The target is a histidine phosphatase family protein from an unclassified Hahella.

Target sequence: MDSMKVILARHGQTVWNQQGRLQGRLNSDLTDQGKAQADRLATEVKQYRFAKVYSSPAIRCMETCKVISPDFEINDLLQEQNFGSYEGLSLHDIDRRDPSARAIIRGEHPSAKACRNAESLLQVAHRANRFLDMVSSNHRHNETILVLTHGNFLKALIWWIHAQDQASASQYTHFNCAYSEITYSNNEWTVSFWGKASHLIGVL

Starting minibinder sequence: KKMSEEELIEFVVELVMEFIRQDDELNADFSPVQIQQIRDMIRDLLKKYGNLDEETLEKLTEEILEIVLEEMKKEKKGFSQ

Modelled complex:
Amino acid sequence: MDSMKVILARHGQTVWNQQGRLQGRLNSDLTDQGKAQADRLATEVKQYRFAKVYSSPAIRCMETCKVISPDFEINDLLQEQNFGSYEGLSLHDIDRRDPSARAIIRGEHPSAKACRNAESLLQVAHRANRFLDMVSSNHRHNETILVLTHGNFLKALIWWIHAQDQASASQYTHFNCAYSEITYSNNEWTVSFWGKASHLIGVL
Amino acid sequence: KKMSEEELIEFVVELVMEFIRQDDELNADFSPVQIQQIRDMIRDLLKKYGNLDEETLEKLTEEILEIVLEEMKKEKKGFSQ
Repeated sequence: MDSMKVILARHGQTVWNQQGRLQGRLNSDLTDQGKAQADRLATEVKQYRFAKVYSSPAIRCMETCKVISPDFEINDLLQEQNFGSYEGLSLHDIDRRDPSARAIIRGEHPSAKACRNAESLLQVAHRANRFLDMVSSNHRHNETILVLTHGNFLKALIWWIHAQDQASASQYTHFNCAYSEITYSNNEWTVSFWGKASHLIGVL
Repeated sequence: KKMSEEELIEFVVELVMEFIRQDDELNADFSPVQIQQIRDMIRDLLKKYGNLDEETLEKLTEEILEIVLEEMKKEKKGFSQ
């Protein structure tokens, strides 16, 4: 049985994660906790031999990725959902003042945009699929790939893999520096596990 | 380590609660995916800190999960009853 594995990870905690502020295409620095999470993730994934490492161009992803591997390739398809005019705003304030936009941002309505200059989650899913097509075409069976990306990118990706069976993708949350595995075989992606985080907890 | 079953439960509950409190995306009613993520954390921690057969591991995993979910529900709702 020939299969390829992709290990998917979310960047470490940032200042805006800690403050509850929406980032999208904007950026904030990794916190000290975010850096510690990256260290723990690096130790955890030493169990794999990666044929290739890809990262979102977001600084928070590159800074997380540098802890894991000295070499990685930037891929623009891996960027976070663009949230347009909502970027930088407090999630709490958005929830209070514009709850329908917050629901869209949470992934409850994948075809909708939070505002005119934002992406829908469906648009993110389409570019996630293009990334998966590239990876399945360019890598051999039995290879393992690491991908550093973002929370809503991951929501879009798993929602797409499940063939959009559910109207909402909001349940597919992913902790900072948690990781997931998807497997390609028989021209099909399947999820092996999602959001493994035990390496982030307890005494090392 | 020489933790009793009760001590092990308390220890794992505290570790999981401390971790969960750091992530504001878990501040609403939990979805099935979120519940499974928490369950998997608990199982892994029990394996790491306990020396449990499979039946006891699964029993304690579900017991601790119930405690964690109840405590998180209380914390996020305040006293809305």

All structures and effects on binding described here are computed predictions, not laboratory measurements.

The first mutant changes the binder from F to R at position 19, Q to S at 37 and M to S at 41. F19, in helix 1, rests against target F175, A197, L200 and I201. In helix 2, Q37 hydrogen-bonds to the backbone of target T173, and M41 contacts target F175 and I201. The prediction places this mutant far below the template (the best design so far, here the starting one). No reliable pose emerges, plausibly because charged and small polar side chains suit this hydrophobic patch poorly.

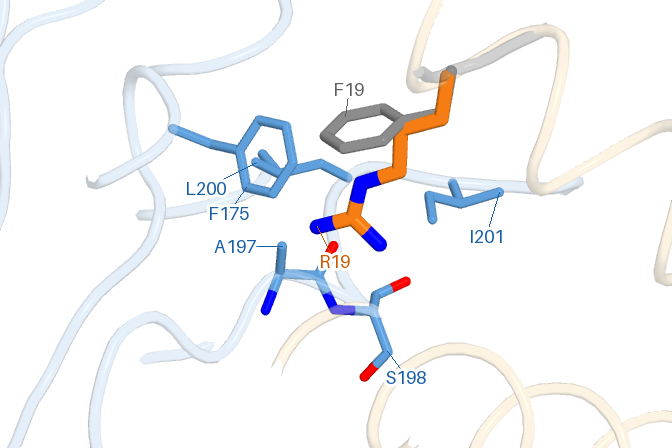
F to R at position 19, overlaid on the template's pose near target F175, A197, L200 and I201, with the old side chain gray, the new one orange and target residues blue. The close-ups each come from a single predicted structure, whose polar contacts are dashed; a bond that most other predictions lack is treated as absent in the text.

The next mutant combines F to R at position 19, E to R at 25 and M to I at 41. F19 and M41 share the hydrophobic patch, while loop residue E25 grazes target K155 and T173. This variant is predicted to engage the target far less strongly than the template. Its placement is uncertain too. Position 41 stays hydrophobic here, so suspicion falls on burying arginine at 19, though that mutation is not isolated.

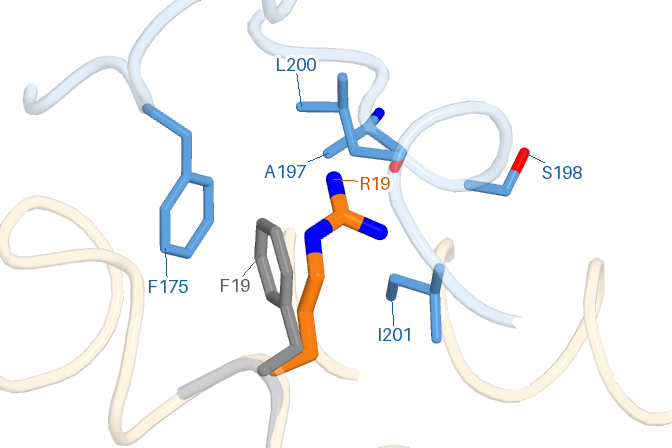
F to R at position 19, overlaid on the template's pose beside target F175, L200 and I201.

Another mutant has L to V at position 26, V to L at 33, M to L at 41 and K to S at 48. Loop residue L26 touches target F175, V33 meets target Q171 and Y172, M41 covers target F175 and I201, and K48 hydrogen-bonds to the backbone of target V203. As a result of these mutations, predicted affinity is lost. The binder shifts, bringing L33 against target I158 and Y172, and L41 against target S198 and I201. The shorter V26 and S48 lose contact and binder Q37 loses its hydrogen bond, which a new salt bridge from E25 to target R102 apparently cannot offset.

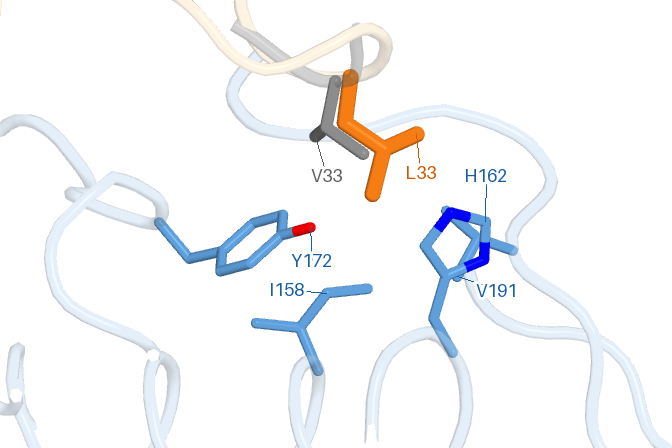
V to L at position 33 near target I158 and Y172, with the template overlaid on the mutant's pose.

Next come Q to N at position 22, L to S at 26, Q to L at 37 and Y to F at 49. L26 contacts target F175, while binder Q22, Q37 and Y49 hydrogen-bond to target Q33, the T173 backbone and the V203 backbone, respectively. Modelling puts the mutant far below the template. It has no dependable pose. L37 and F49 cannot form side-chain hydrogen bonds and N22 has less reach, so several anchors probably go at once.

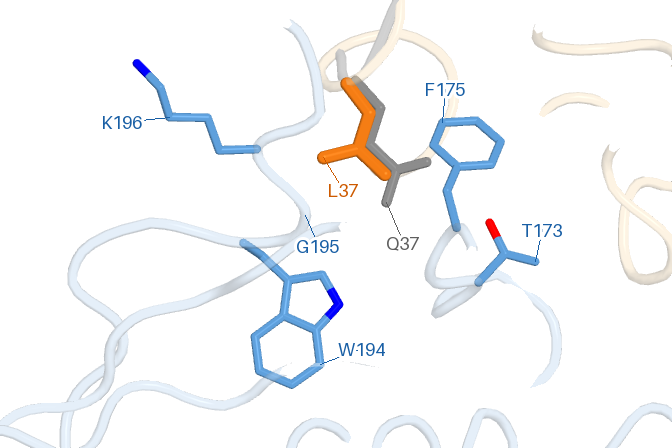
Q to L at position 37 near target T173, F175 and W194.

The following mutant carries Q to L at position 22, D to R at 23, E to R at 25 and L to I at 26. Q22 bonds to target Q33, D23 and L26 lie against target F175, and E25 brushes target K155 and T173. The variant is expected to bind less strongly than the template. Binder L22 still touches target Q33 and bonds through its backbone to target Q13, and R23 stays on target F175. However, I26 moves to target L91, which R25 only grazes, and K48 loses its hydrogen bond. Those two lost anchors, at 26 and 48, may explain the decline.

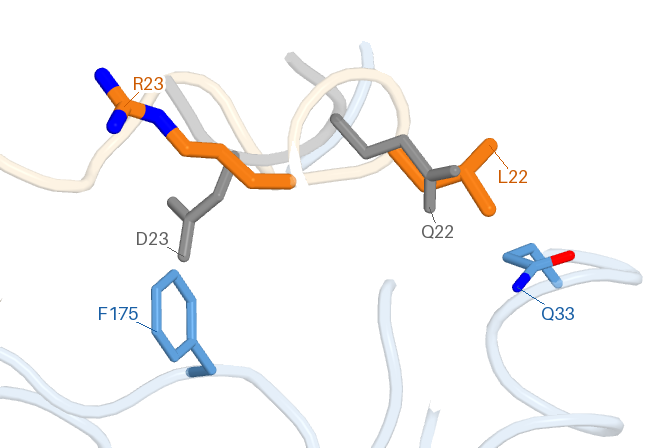
Q to L at position 22 and D to R at 23, with target Q33 and F175.

Another combination is E to L at position 25, Q to N at 34 and K to T at 48. E25 skims target K155 and T173, Q34 skims target Q171 and T173, and K48 bonds to the target V203 backbone. With these mutations, much predicted affinity is lost. The model finds no convincing pose. Threonine is probably too short to replace the lysine's bond, but the old contacts hardly explain so large a drop.

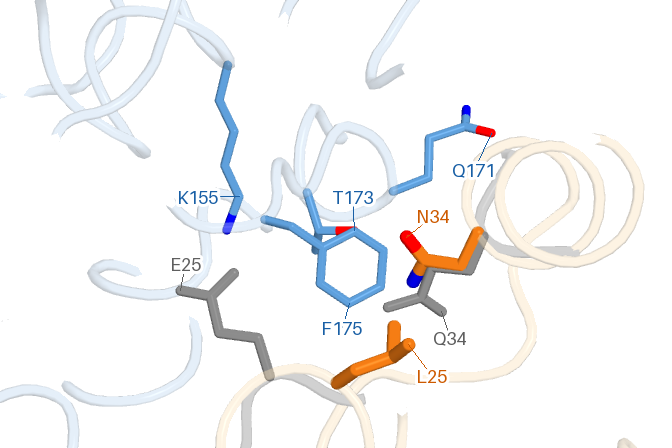
E to L at position 25 and Q to N at 34, overlaid on the template's pose near target K155, Q171 and T173.

At the start of helix 2, the next mutant has P to H at position 32, V to L at 33 and Q to W at 37. P32 lightly touches target Q171, V33 rests on target Q171 and Y172, and Q37 bonds to the target T173 backbone. The prediction ranks it below the template. Its docking is unresolved, perhaps because larger side chains crowd this end of the helix.

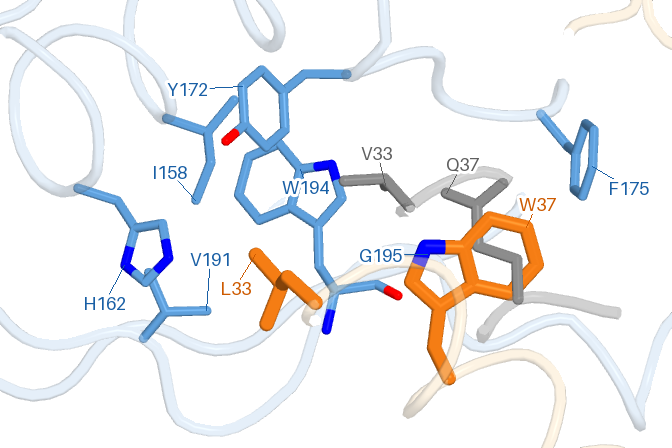
Q to W at position 37 and V to L at 33, near target Y172, F175 and W194.

A further mutant takes L to Y at position 15, D to N at 44, L to Q at 45 and K to M at 48. These residues contact target G202, S198, I201 and V203, respectively, D44 and K48 through hydrogen bonds. The variant is predicted to bind about as strongly as the template, which is retained. It adopts a different pose, with Y15 against target F175 and A197, M48 grazing target W194, and N44 and Q45 out of contact. The aromatic ring may compensate, so the tie does not show that the old contacts are dispensable in the original pose.

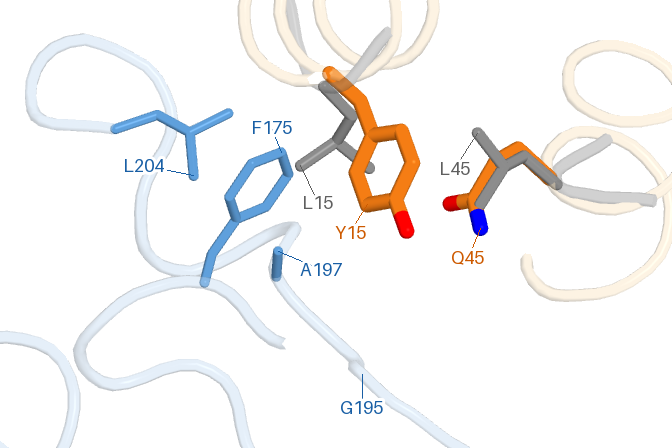
L to Y at position 15 and L to Q at 45, with target F175 and A197 and the template overlaid on the mutant's pose.

Next are Q to R at position 34, Q to N at 37 and M to R at 41. Q34 lies at the edge of target Q171 and T173, Q37 bonds to the T173 backbone, and M41 touches target F175 and I201. As a result, computed affinity falls. No pose is well supported. Asparagine may not reach the backbone, and arginine brings charge to a hydrophobic surface.

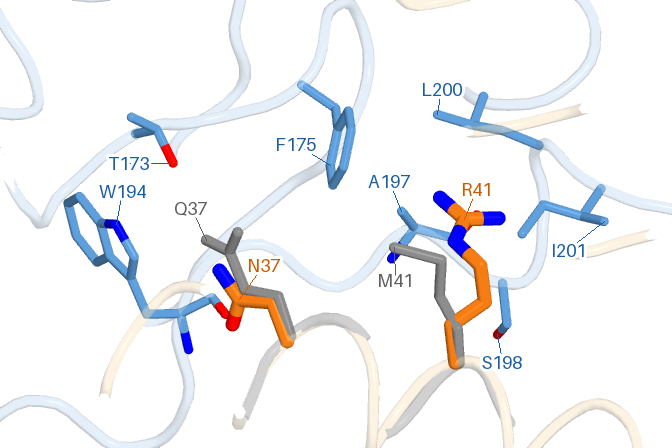
M to R at position 41 and Q to N at 37, overlaid on the template's pose near target T173, F175 and I201.

The next mutant has N to D at position 27, V to P at 33 and K to R at 77. V33 contacts target Q171 and Y172, while N27 in the loop and K77 in helix 3 have no lasting partner. Modelling places it above the template, and it becomes the new template. P33 keeps the valine's contacts, D27 just reaches target R106, and R77 stays clear. Proline may steady the first turn of helix 2 and aspartate may attract the arginine, but their effects cannot be separated.

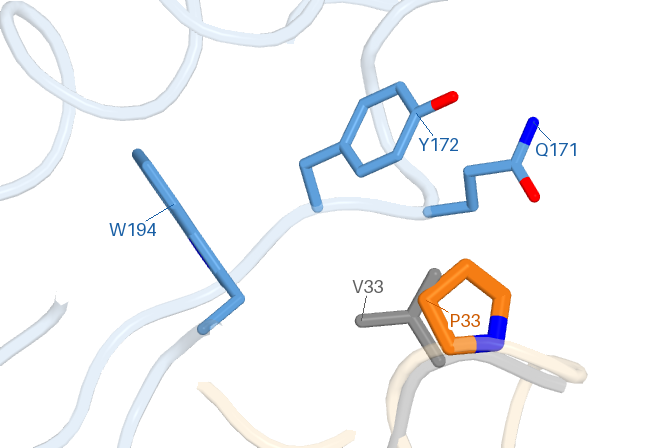
V to P at position 33, with target Q171, Y172 and W194.

Onto this go D to P at position 24, E to W at 25, Q to E at 34 and E to A at 70. In this template, D24 grazes target N17, G20 and L91, E25 forms a salt bridge with target R10, Q34 hydrogen-bonds to target T173, and E70 touches no target residue. The variant is predicted to engage the target more strongly, and all four mutations carry forward. W25 nestles among target G20, L22, L91, I94 and I105, hydrogen-bonding to the G20 backbone and, through its own backbone, to target R106. P24 meets target G20, E34 keeps the T173 bond and adds contact with target Q171, and A70 remains away. Binder D23 leaves target F175, while binder Q22 and L26 gain target Q37 and T173, respectively. Burial of the large indole is the likeliest contributor, though it is not tested alone.

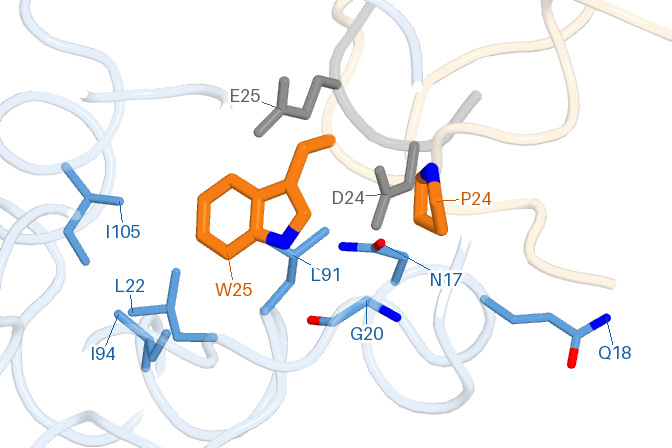
E to W at position 25 and D to P at 24, with target G20, L22, L91, I94 and I105.

The following mutant has L to M at position 26, D to K at 27, S to E at 31 and Y to N at 49. L26 touches target T173 and F175, D27 is near target R106, and S31 and Y49 bond to the backbones of target Q171 and V203. These mutations bring a large loss of predicted affinity. The pose shifts: E31 forms a salt bridge with target K155, K27 brushes target Q18, and M26 and N49 disengage. P24 and W25 lose their contact and hydrogen bond, respectively, with target G20, suggesting that the loop is pulled out of place.

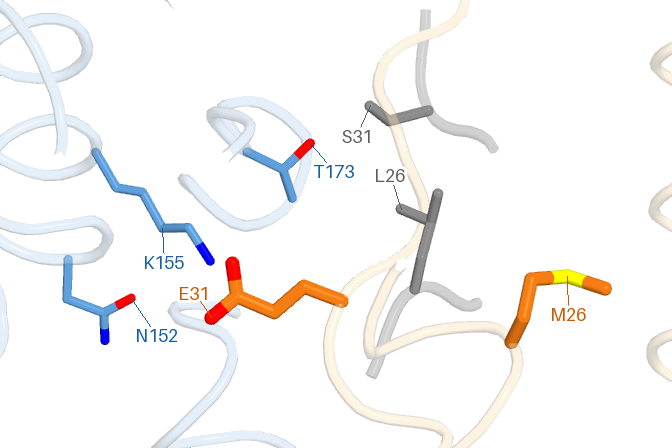
S to E at position 31 and L to M at 26, near target K155 and T173, with the template overlaid on the mutant's pose.

Another mutant has E to K at position 14, P to E at 32 and L to V at 69, one in each helix and none in regular contact with the target. The prediction puts it about level with the template, which stays. The new side chains also make no lasting contact, which probably explains the tie.

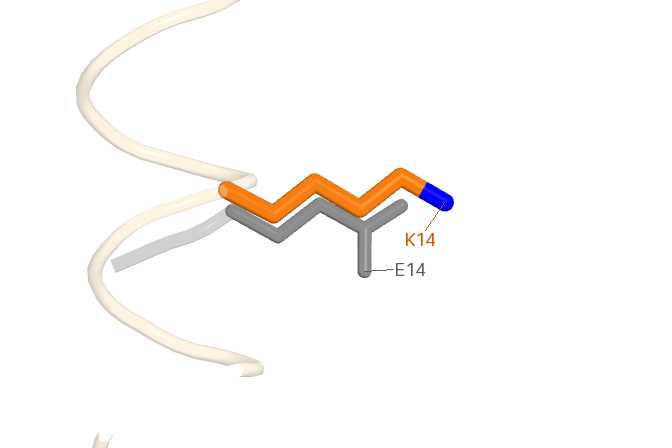
E to K at position 14, with no target residue close enough to draw.

Next come I to L at position 20, A to P at 28 and G to E at 78. I20, in helix 1, grazes target F175, and the other two have no target partner. This variant is expected to bind more strongly and takes over as the template. L20 now sits against target F175, while P28 and E78 stay unengaged and L26 loses target T173. Leucine's shape may fit the ring better, although a stiffer loop or steadier helix 3 could also contribute.

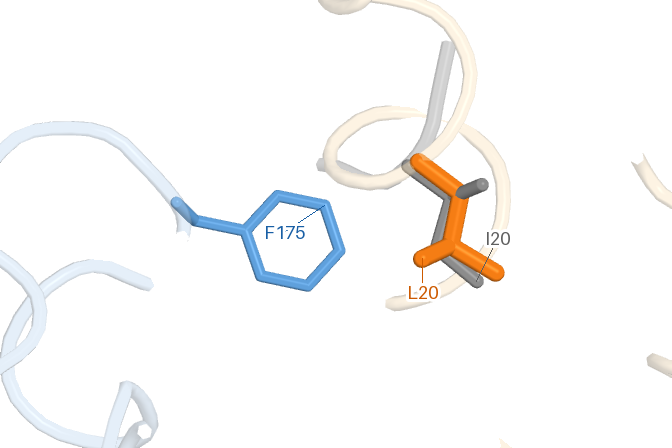
I to L at position 20, with target F175.

The next mutant has P to K at position 24, P to Y at 33, Q to R at 37 and K to D at 48. P24 touches target G20, P33 touches target Q171 and Y172, and Q37 and K48 bond to the backbones of target T173 and V203. As a result, predicted affinity drops steeply. Y33 adds target I158, W194 and a hydrogen bond to H162, and R37 switches to the target W194 backbone. But K24 only skims target Q18, D48 disengages, and L15, F19 and W25 lose target I201, A197 and I94, respectively. The bulkier residues seem to gain local contacts at the expense of the wider fit.

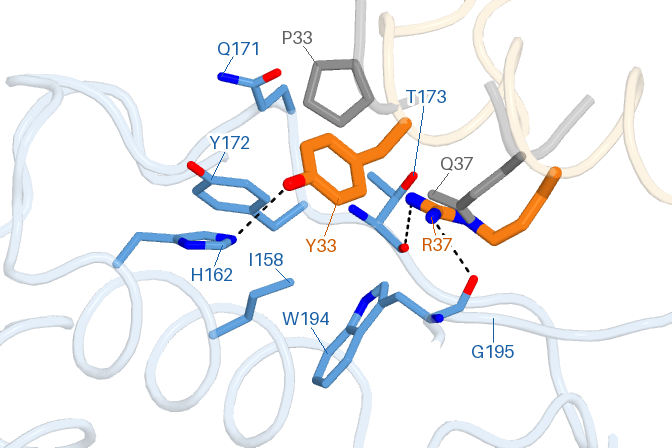
P to Y at position 33 and Q to R at 37, with target H162, Y172, T173 and W194.

The best design overall is the template that introduces L20, P28 and E78. It is predicted to bind far better than the starting design, with a confidently modelled interface.

Final sequence: KKMSEEELIEFVVELVMEFLRQDPWLDPDFSPPEIQQIRDMIRDLLKKYGNLDEETLEKLTEEILEIVLAEMKKEKREFSQ

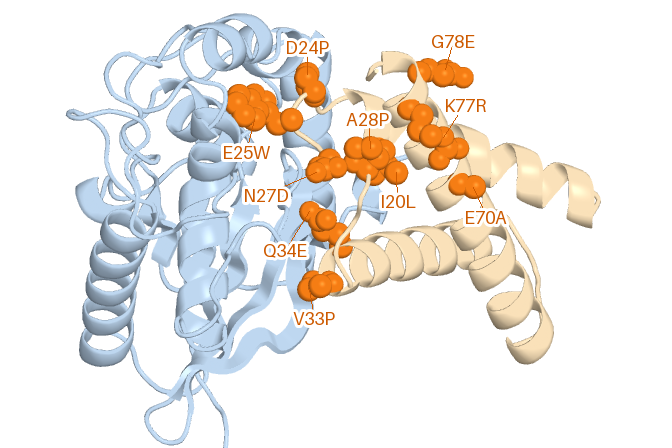
The final complex, with the target pale blue, the binder pale orange and side chains that differ from the start as orange spheres.

The predictions favor hydrophobic side chains over target F175 and A197 to G202, supplied by binder L15, F19, L20, L26, M41 and L45. They also favor tryptophan at 25, against target L22, L91, I94 and I105, flanked by P24 and by D27, which ends up in a salt bridge with target R106. A compact residue such as proline suits position 33, against target Q171 and Y172.

Around these, the predictions favor polar side chains with the right reach. Binder S31, Q37, K48 and Y49 bond to the target backbone at Q171, T173 and V203, while Q22, E34 and D44 bond to target Q33, T173 and S198. They disfavor arginine at 19 or 41, bulk at 33, and replacing L26, Q37 or Y49. Because mutations always come in groups, each single-position preference remains an inference.